The target is the 50S ribosomal protein L7ae-like protein from Bacillota.

Target sequence: MYKKNMDKEKLEQMLNTSSKVVGSKQVLKGISDSTVRCVIVASDADAQIKKRIVAQAKAYGVEIVYVASKKRLGESAGVEVSAAAVGIVEAKA

Starting nanobody binder, numbered sequentially along the chain: QVQLVESGGGLVQAGGSLRLSCAASGFTNSDYVAAWYRQAPGKEREWVAAIDDDGGGTKYADSVKGRFTISRDNAKNTVYLQMNSLKPEDTAVYYCYVVYDDSYWGQGTQVTVSA

Predicted structure:
């Protein structure tokens, strides 16, 4: 099990400087089509959702980063709700 | 009961080739994503390659691009890793990893590349 959670300041810095997708469905799709380069997963996310995202990220060699809570992740991603996962996208115009 | 069995490992000289197989049993269809990982002594398990369920999408680690090819035969529920131009740095236990209804690991097959 990955033990280290990213601290809030680093998380916000990453999310503010990258385009992103929010939510388990969009993250799973982005892993499989290679648009997501890194997945941020909340440690308190529902176990089945977390398991699916982690498994798919492992299959496609996508980096996984943990944060402490869904609430913190949602707040840092700029949404009004909790988020189980966020995918970091390398968006270039 | 789901099982993944790797085979095809062995000892080979640098510059040589090996083909690994991962036979998947206990699956009712071929709707799974497959990958290869490897682990050298004293190192963490390293992702090598992935293939999607229909075989159209493949992805490789930079260290193996152009040398390794992942493929699959869905009629046999088998995933392959063709390894060409092998280097001593490729020496590792190679693991099959499959994502279906759950995720599954094989027990691994040893590949040893001598200088």
């Amino acid at each position: 099990m990955y033990k280290k959670n990213m601290d809030k300041e680093k998380l916000e810095q990453m999310l503010n400087t990258s385009s992103k997708v929010v939510g388990s469905k969009q993250v799973l799709k982005g892993i499989s089509d290679s648009t997501v380069r890194c997945v941020i997963v909340a440690s308190d996310a529902d176990a089945q959702i977390k398991k699916r995202i982690v498994a798919q990220a492992k299959a496609y060699g996508v980096e996984i980063v943990y944060v402490a809570s869904k609430k913190r992740l949602g707040e840092s991603a700029g949404v009004e709700v909790s988020a189980a996962a966020v995918g970091i996208v390398e968006a270039k115009a | 009961q789901v099982q993944l069995v790797e085979s095809g490992g062995g000892l080979v000289q640098a510059g040589g080739s090996l083909r690994l197989s991962c036979a998947a049993s206990g699956f009712t269809n071929s709707d799974y994503v497959a990958a290869w990982y490897r682990q050298a002594p004293g190192k963490e398990r390293e992702w090598v390659a992935a293939i999607d369920d229909d075989g159209g999408g493949t992805k490789y680690a930079d260290s193996v691009k152009g040398r390794f090819t992942i493929s699959r035969d869905n009629a046999k529920n088998t995933v392959y890793l063709q390894m060409n131009s092998l280097k001593p740095e490729d020496t590792a236990v190679y693991y099959c990893y499959v994502v279906y209804d759950d995720s599954y690991w094989g027990q691994g097959t040893q590949v040893t590349v001598s200088a």

All structures and binding effects described here are computed predictions, and none has been measured.

## Round 1: positions 52 and 103

Is the binder with p.Asp52Leu and p.Ser103Asp an improvement over the starting design? No, it is predicted to be a step backward. Originally, Asp52 in CDR2 grazes target Tyr60, and Ser103 in CDR3 grazes target Ala55. With one negative charge removed and another introduced, the binder can no longer be placed reliably on the target. Either substitution could be responsible, and the starting design remains the running best.

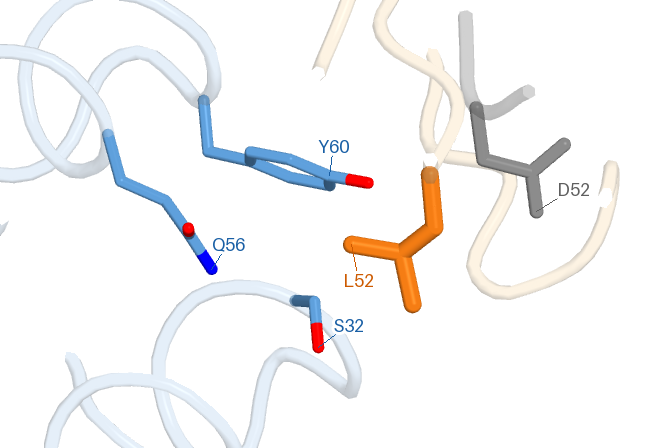
Close-up of p.Asp52Leu, with the old side chain in gray, the new one in orange, and target Ser32, Gln56 and Tyr60 in blue. The close-ups each come from a single predicted structure, whose polar contacts are dashed; the description keeps to bonds found in a majority of the models.

## Round 2: position 31

Would the p.Asp31Asn variant be a stronger or a weaker candidate for binding the target? Stronger, the prediction suggests. This CDR1 position makes no lasting contact with the target as either aspartate or asparagine, so contacts do not explain the gain. Shedding a negative charge while keeping nearly the same shape may help indirectly. The substitution is carried forward.

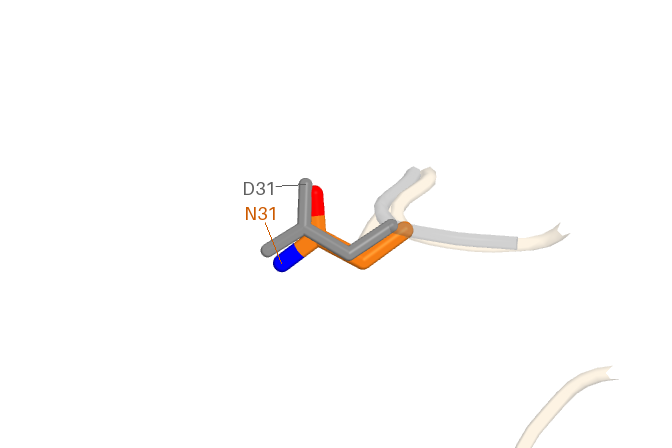
Close-up of p.Asp31Asn, with no target residue near enough to be drawn.

## Round 3: position 103

In which direction, if any, does p.Ser103Asn move binding? Sharply downward: predicted binding deteriorates, and serine stays. The binder's Ser103 only brushes target Ala55, yet with asparagine there is no dependable model of the complex. One possibility is that this part of CDR3 needs a small side chain, even though it contributes little direct contact.

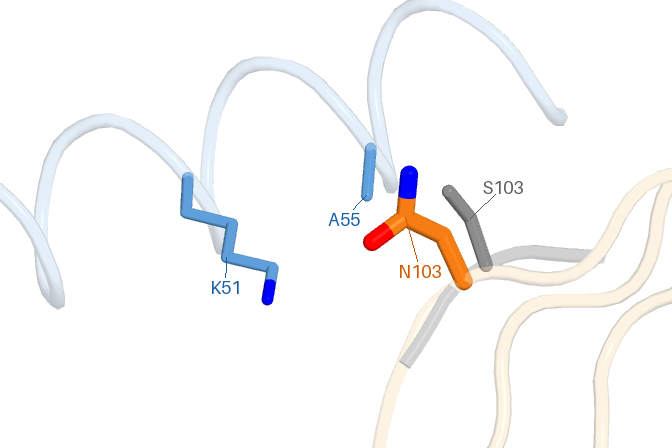
Close-up of p.Ser103Asn with target Lys51 and Ala55.

## Round 4: positions 97 and 102

Do p.Tyr97Leu and p.Asp102Asn together improve on the running best? No, they are a large step backward in predicted binding. In CDR3, Tyr97 hydrogen bonds to the backbone of target Ala55 and rests against target Lys58 and Ala59. Leucine keeps the packing but has no hydroxyl to make the bond. Meanwhile, the salt bridge from binder Asp102 to target Lys51 becomes a hydrogen bond from neutral asparagine.

Binder Val99 gains a contact with target Ala59, apparently too little to compensate. Either polar change could account for the decline, and neither substitution is kept.

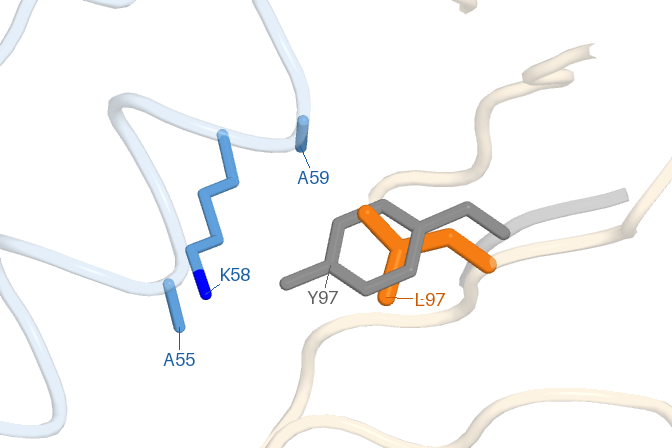
Close-up of p.Tyr97Leu with target Ala55, Lys58 and Ala59.

## Round 5: position 59

Would p.Lys59Gln make a stronger or a weaker candidate? Weaker, according to the prediction. The binder's Lys59, in CDR2, donates a hydrogen bond to the backbone of target Tyr60, whereas glutamine bonds to target Ser34. The exchange seems unequal, perhaps because lysine's long, charged side chain is better suited to holding that stretch of backbone. Lysine is retained.

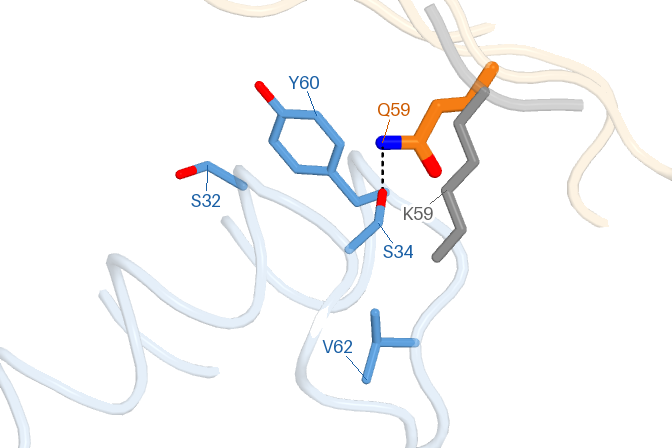
Close-up of p.Lys59Gln with target Ser32, Ser34, Tyr60 and Val62.

## Round 6: position 33

Which way, if at all, does binding shift with p.Val33Ile? Upward: computed binding improves. Valine at this CDR1 position lies against target Tyr60. Isoleucine preserves that contact and also reaches target Gln56 and Ala59. Its extra carbon probably covers more of the target helix while keeping valine's branching close to the backbone. The substitution joins p.Asp31Asn in the running best.

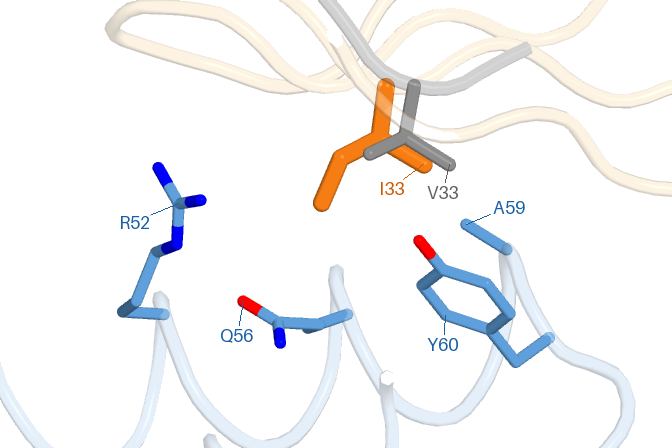
Close-up of p.Val33Ile with target Arg52, Gln56, Ala59 and Tyr60.

## Round 7: position 100

Is the p.Tyr100Gln variant an improvement over the running best? No, its predicted binding is on par. Tyr100 in CDR3 uses its own backbone to hydrogen bond with target Arg52, while glutamine makes no persistent contact with the target. This suggests that neither the aromatic ring nor that bond is essential. With nothing gained, tyrosine stays.

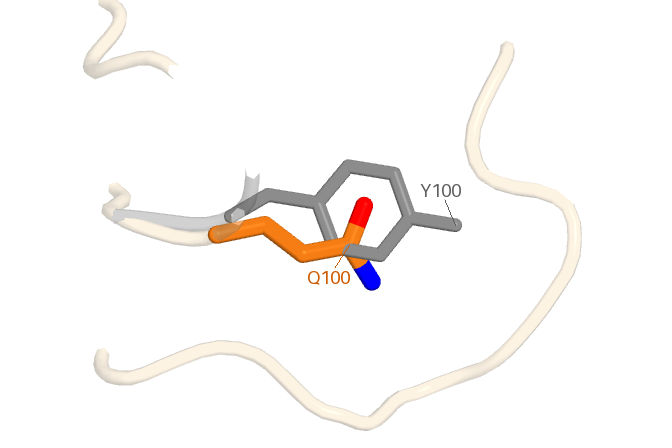
Close-up of p.Tyr100Gln, with no target residue close enough to appear.

## Round 8: position 100

Would p.Tyr100Glu give a stronger or a weaker binder? A weaker one, as modelled. Like tyrosine, glutamate makes the backbone hydrogen bond to target Arg52, so the contacts leave the decline unexplained. An acid near an arginine might look attractive, but no salt bridge appears, and the added charge may bring a cost without finding a partner. The running best is unchanged.

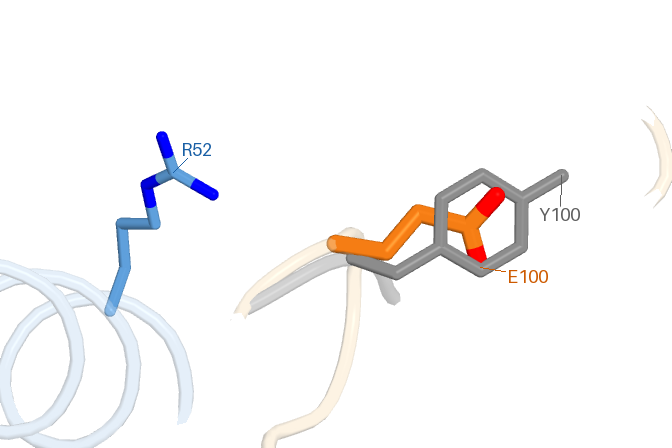
Close-up of p.Tyr100Glu with target Arg52.

## Round 9: position 99

What is the direction of any change in binding with p.Val99Phe? Steeply downward: predicted binding is much poorer. Val99 in CDR3 sits against target Ala55, and phenylalanine spreads across target Arg52, Ala55 and Gln56. Touching more of the helix need not mean fitting it better, and the rigid ring may be too bulky for the surrounding interface to settle. Valine is kept.

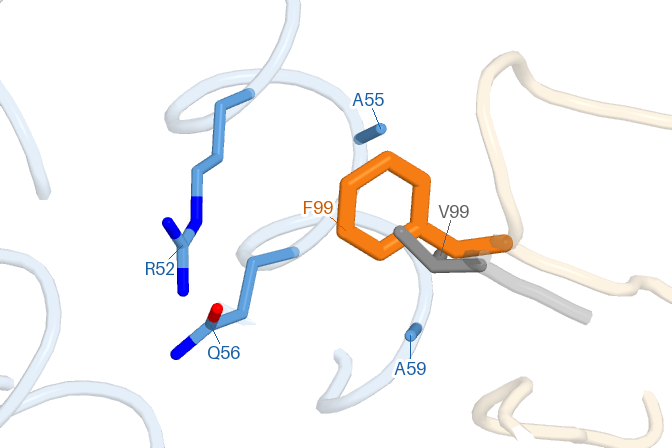
Close-up of p.Val99Phe with target Arg52, Ala55, Gln56 and Ala59.

## Round 10: position 50

Does p.Ala50Gly improve on the running best? No, it is a computed step backward. The methyl group of Ala50, in CDR2, nestles against target Tyr60. Glycine loses that contact and only skims target Ala59. Removing the methyl probably leaves a small gap and may also loosen the binder's backbone, so alanine remains the better fit.

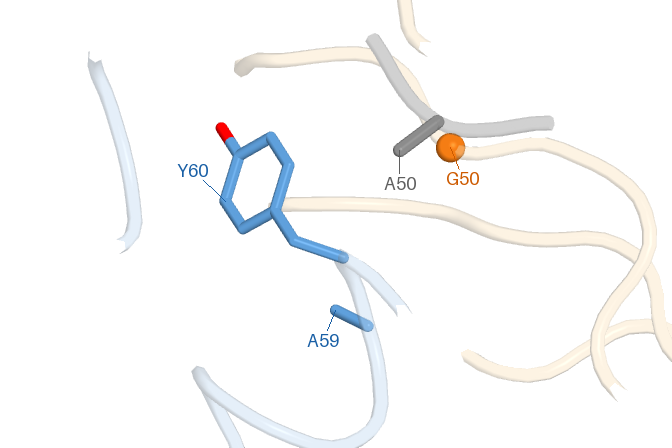
Close-up of p.Ala50Gly with target Ala59 and Tyr60.

## Round 11: positions 33 and 59

Would combining p.Ile33Leu with p.Lys59Ala make a stronger or a weaker candidate? Far weaker, the prediction indicates. In the running best, Ile33 contacts target Gln56, Ala59 and Tyr60, and binder Lys59 bonds to the backbone of that same tyrosine. The variant has no trustworthy bound arrangement to compare. Leucine branches farther from the backbone than isoleucine, and alanine cannot supply lysine's hydrogen bond, but their effects cannot be separated here. Both are dropped.

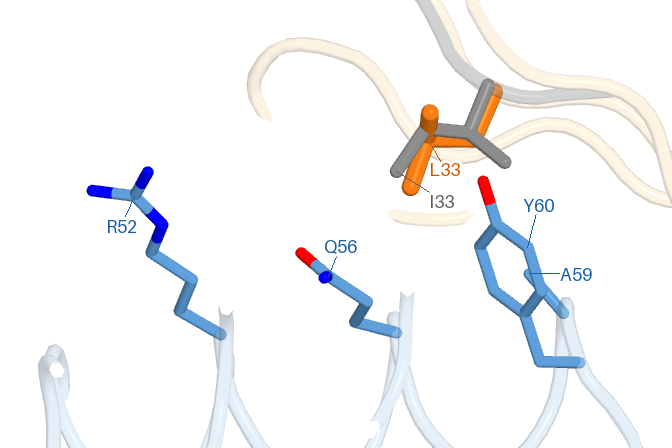
Close-up of p.Ile33Leu with target Arg52, Gln56, Ala59 and Tyr60.

## Round 12: positions 53 and 57

In which direction, if any, do p.Asp53Pro and p.Gly57Lys take binding? Upward: predicted binding improves. Both sit in CDR2. Position 53 has no stable target contact before or after, while position 57 goes from having none to lightly touching target Ser32 and Asp33.

Proline may stiffen the loop, and losing an acid while gaining a lysine may suit the negative charge of target Asp33. Neither substitution is tested alone, so the credit belongs to the pair, and both are carried forward.

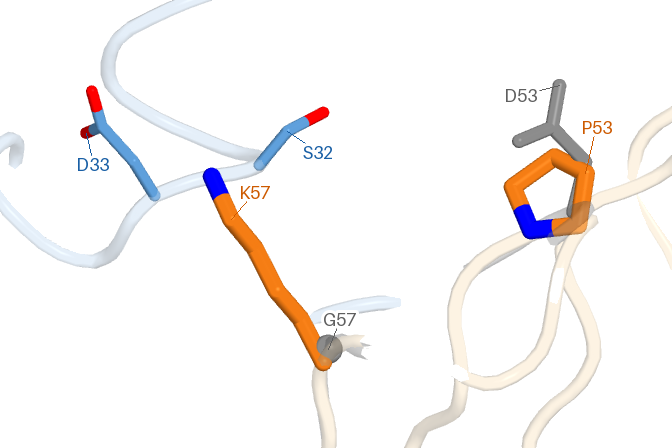
Close-up of p.Gly57Lys and p.Asp53Pro with target Ser32 and Asp33.

## Round 13: position 99

Is the p.Val99Ile variant an improvement over the running best? No, it is expected to bind less well. Isoleucine keeps valine's contact with target Ala55 and extends to target Ala59, but binder Ile33 loses its own contact with Ala59. The two isoleucines may be competing for the same space. Together with the phenylalanine result, this suggests little room for growth at position 99, which remains valine.

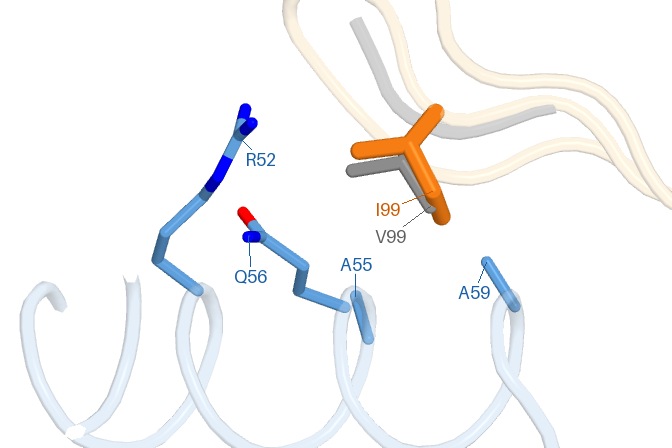
Close-up of p.Val99Ile with target Arg52, Ala55, Gln56 and Ala59.

## Round 14: positions 52 and 97

Would p.Asp52Thr with p.Tyr97Asn be a stronger or a weaker candidate? Much weaker in the prediction, and neither is kept. Beforehand, binder Asp52 just reaches target Tyr60, while binder Tyr97 bonds to the backbone of target Ala55 and leans on target Lys58 and Ala59. Afterward, the binder's placement is too uncertain to assign contacts. Asparagine is probably too short to do tyrosine's job, although the substitution at position 52 may also contribute.

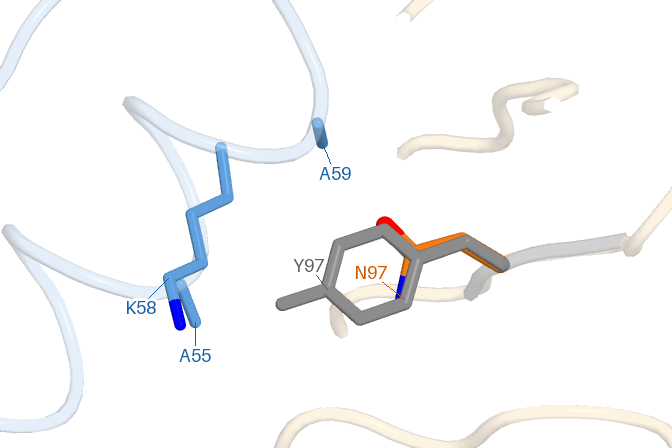
Close-up of p.Tyr97Asn with target Ala55, Lys58 and Ala59.

## Round 15: position 52

Which way, if at all, does p.Asp52Glu move binding? Neither way: predicted binding is about the same. Glutamate keeps the negative charge and the glancing contact with target Tyr60. Nearby, binder Lys57 now rests against target Asp33 and hydrogen bonds to its backbone, but these additions bring no clear overall benefit. The running best keeps aspartate.

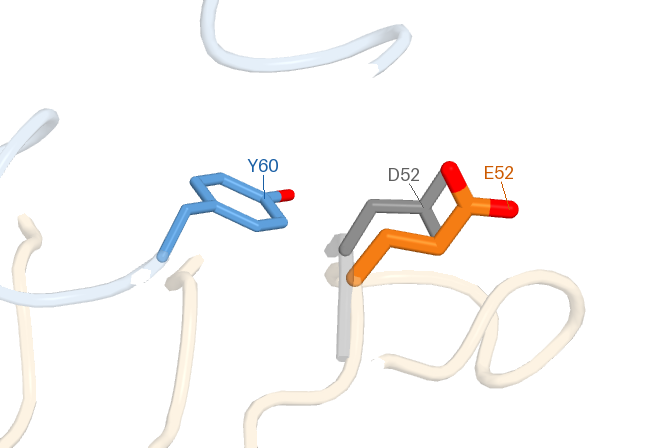
Close-up of p.Asp52Glu with target Tyr60.

## Round 16: position 50

Does p.Ala50Trp improve on the running best? No, it is a major step backward in modelled binding. Tryptophan still lies against target Tyr60 and adds a hydrogen bond to its backbone. However, binder Lys59 loses its bond to that backbone, and binder Ile33 loses contact with target Gln56. The large ring seems to make room for itself at its neighbors' expense, and alanine is retained.

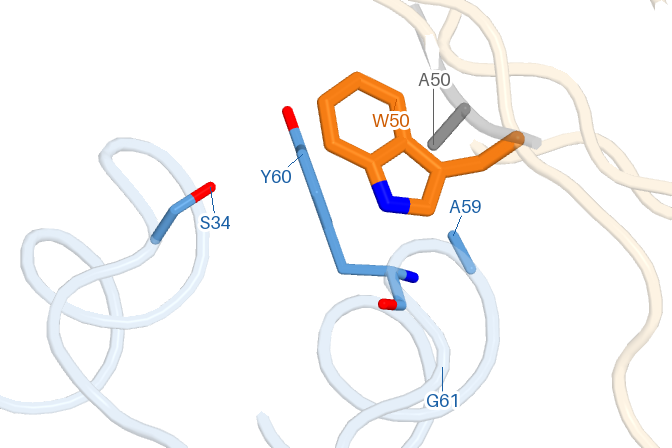
Close-up of p.Ala50Trp with target Ser34, Ala59, Tyr60 and Gly61.

## The resulting design

Which design comes out best overall? It is the one from round 12, carrying p.Asp31Asn, p.Val33Ile, p.Asp53Pro and p.Gly57Lys. Its predicted binding is far better than that of the starting design, and its interface is modelled with moderate confidence.

Final sequence: QVQLVESGGGLVQAGGSLRLSCAASGFTNSNYIAAWYRQAPGKEREWVAAIDPDGGKTKYADSVKGRFTISRDNAKNTVYLQMNSLKPEDTAVYYCYVVYDDSYWGQGTQVTVSA

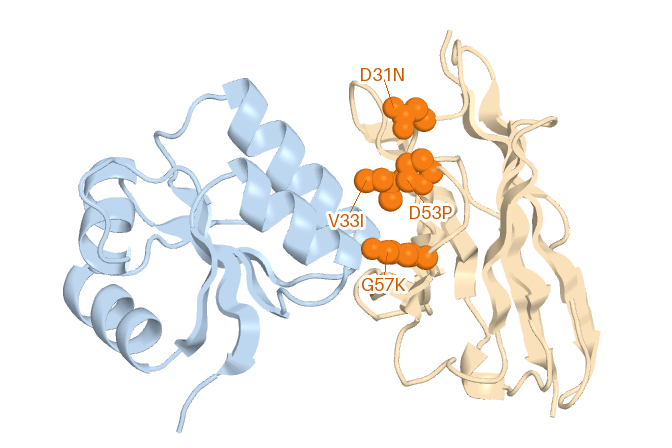
The whole final complex, with the target in pale blue, the binder in pale orange, and side chains that differ from the start as orange spheres.

What does this target want from a binder? The predictions favor closely fitted nonpolar side chains against the target helix from Ala55 to Tyr60. On the binder, that means isoleucine at 33, valine rather than something larger at 99, and alanine at 50, where glycine seems too small and tryptophan too large. Binder Ala35 also meets target Ala59, though no alternative is tried.

Around that packing, the models favor side chains that hydrogen bond to the target's backbone. Binder Tyr97, Tyr37, Trp47 and Lys59 reach target Ala55, Lys58, Ala59 and Tyr60, respectively, and binder Asp102 adds a salt bridge to target Lys51. A single substitution supports the preference for Lys59. Tyr97 and Asp102 are changed only in paired substitutions, and the framework residues Tyr37 and Trp47 are never varied.

At the binder's margins, the predictions favor Asn31, the pairing of Pro53 with Lys57, and a small serine at 103, while tolerating glutamate at 52 and glutamine at 100. They argue against glutamate at 100 and against extra bulk at 50 or 99, where a new contact can come at the price of one that a neighbor already makes.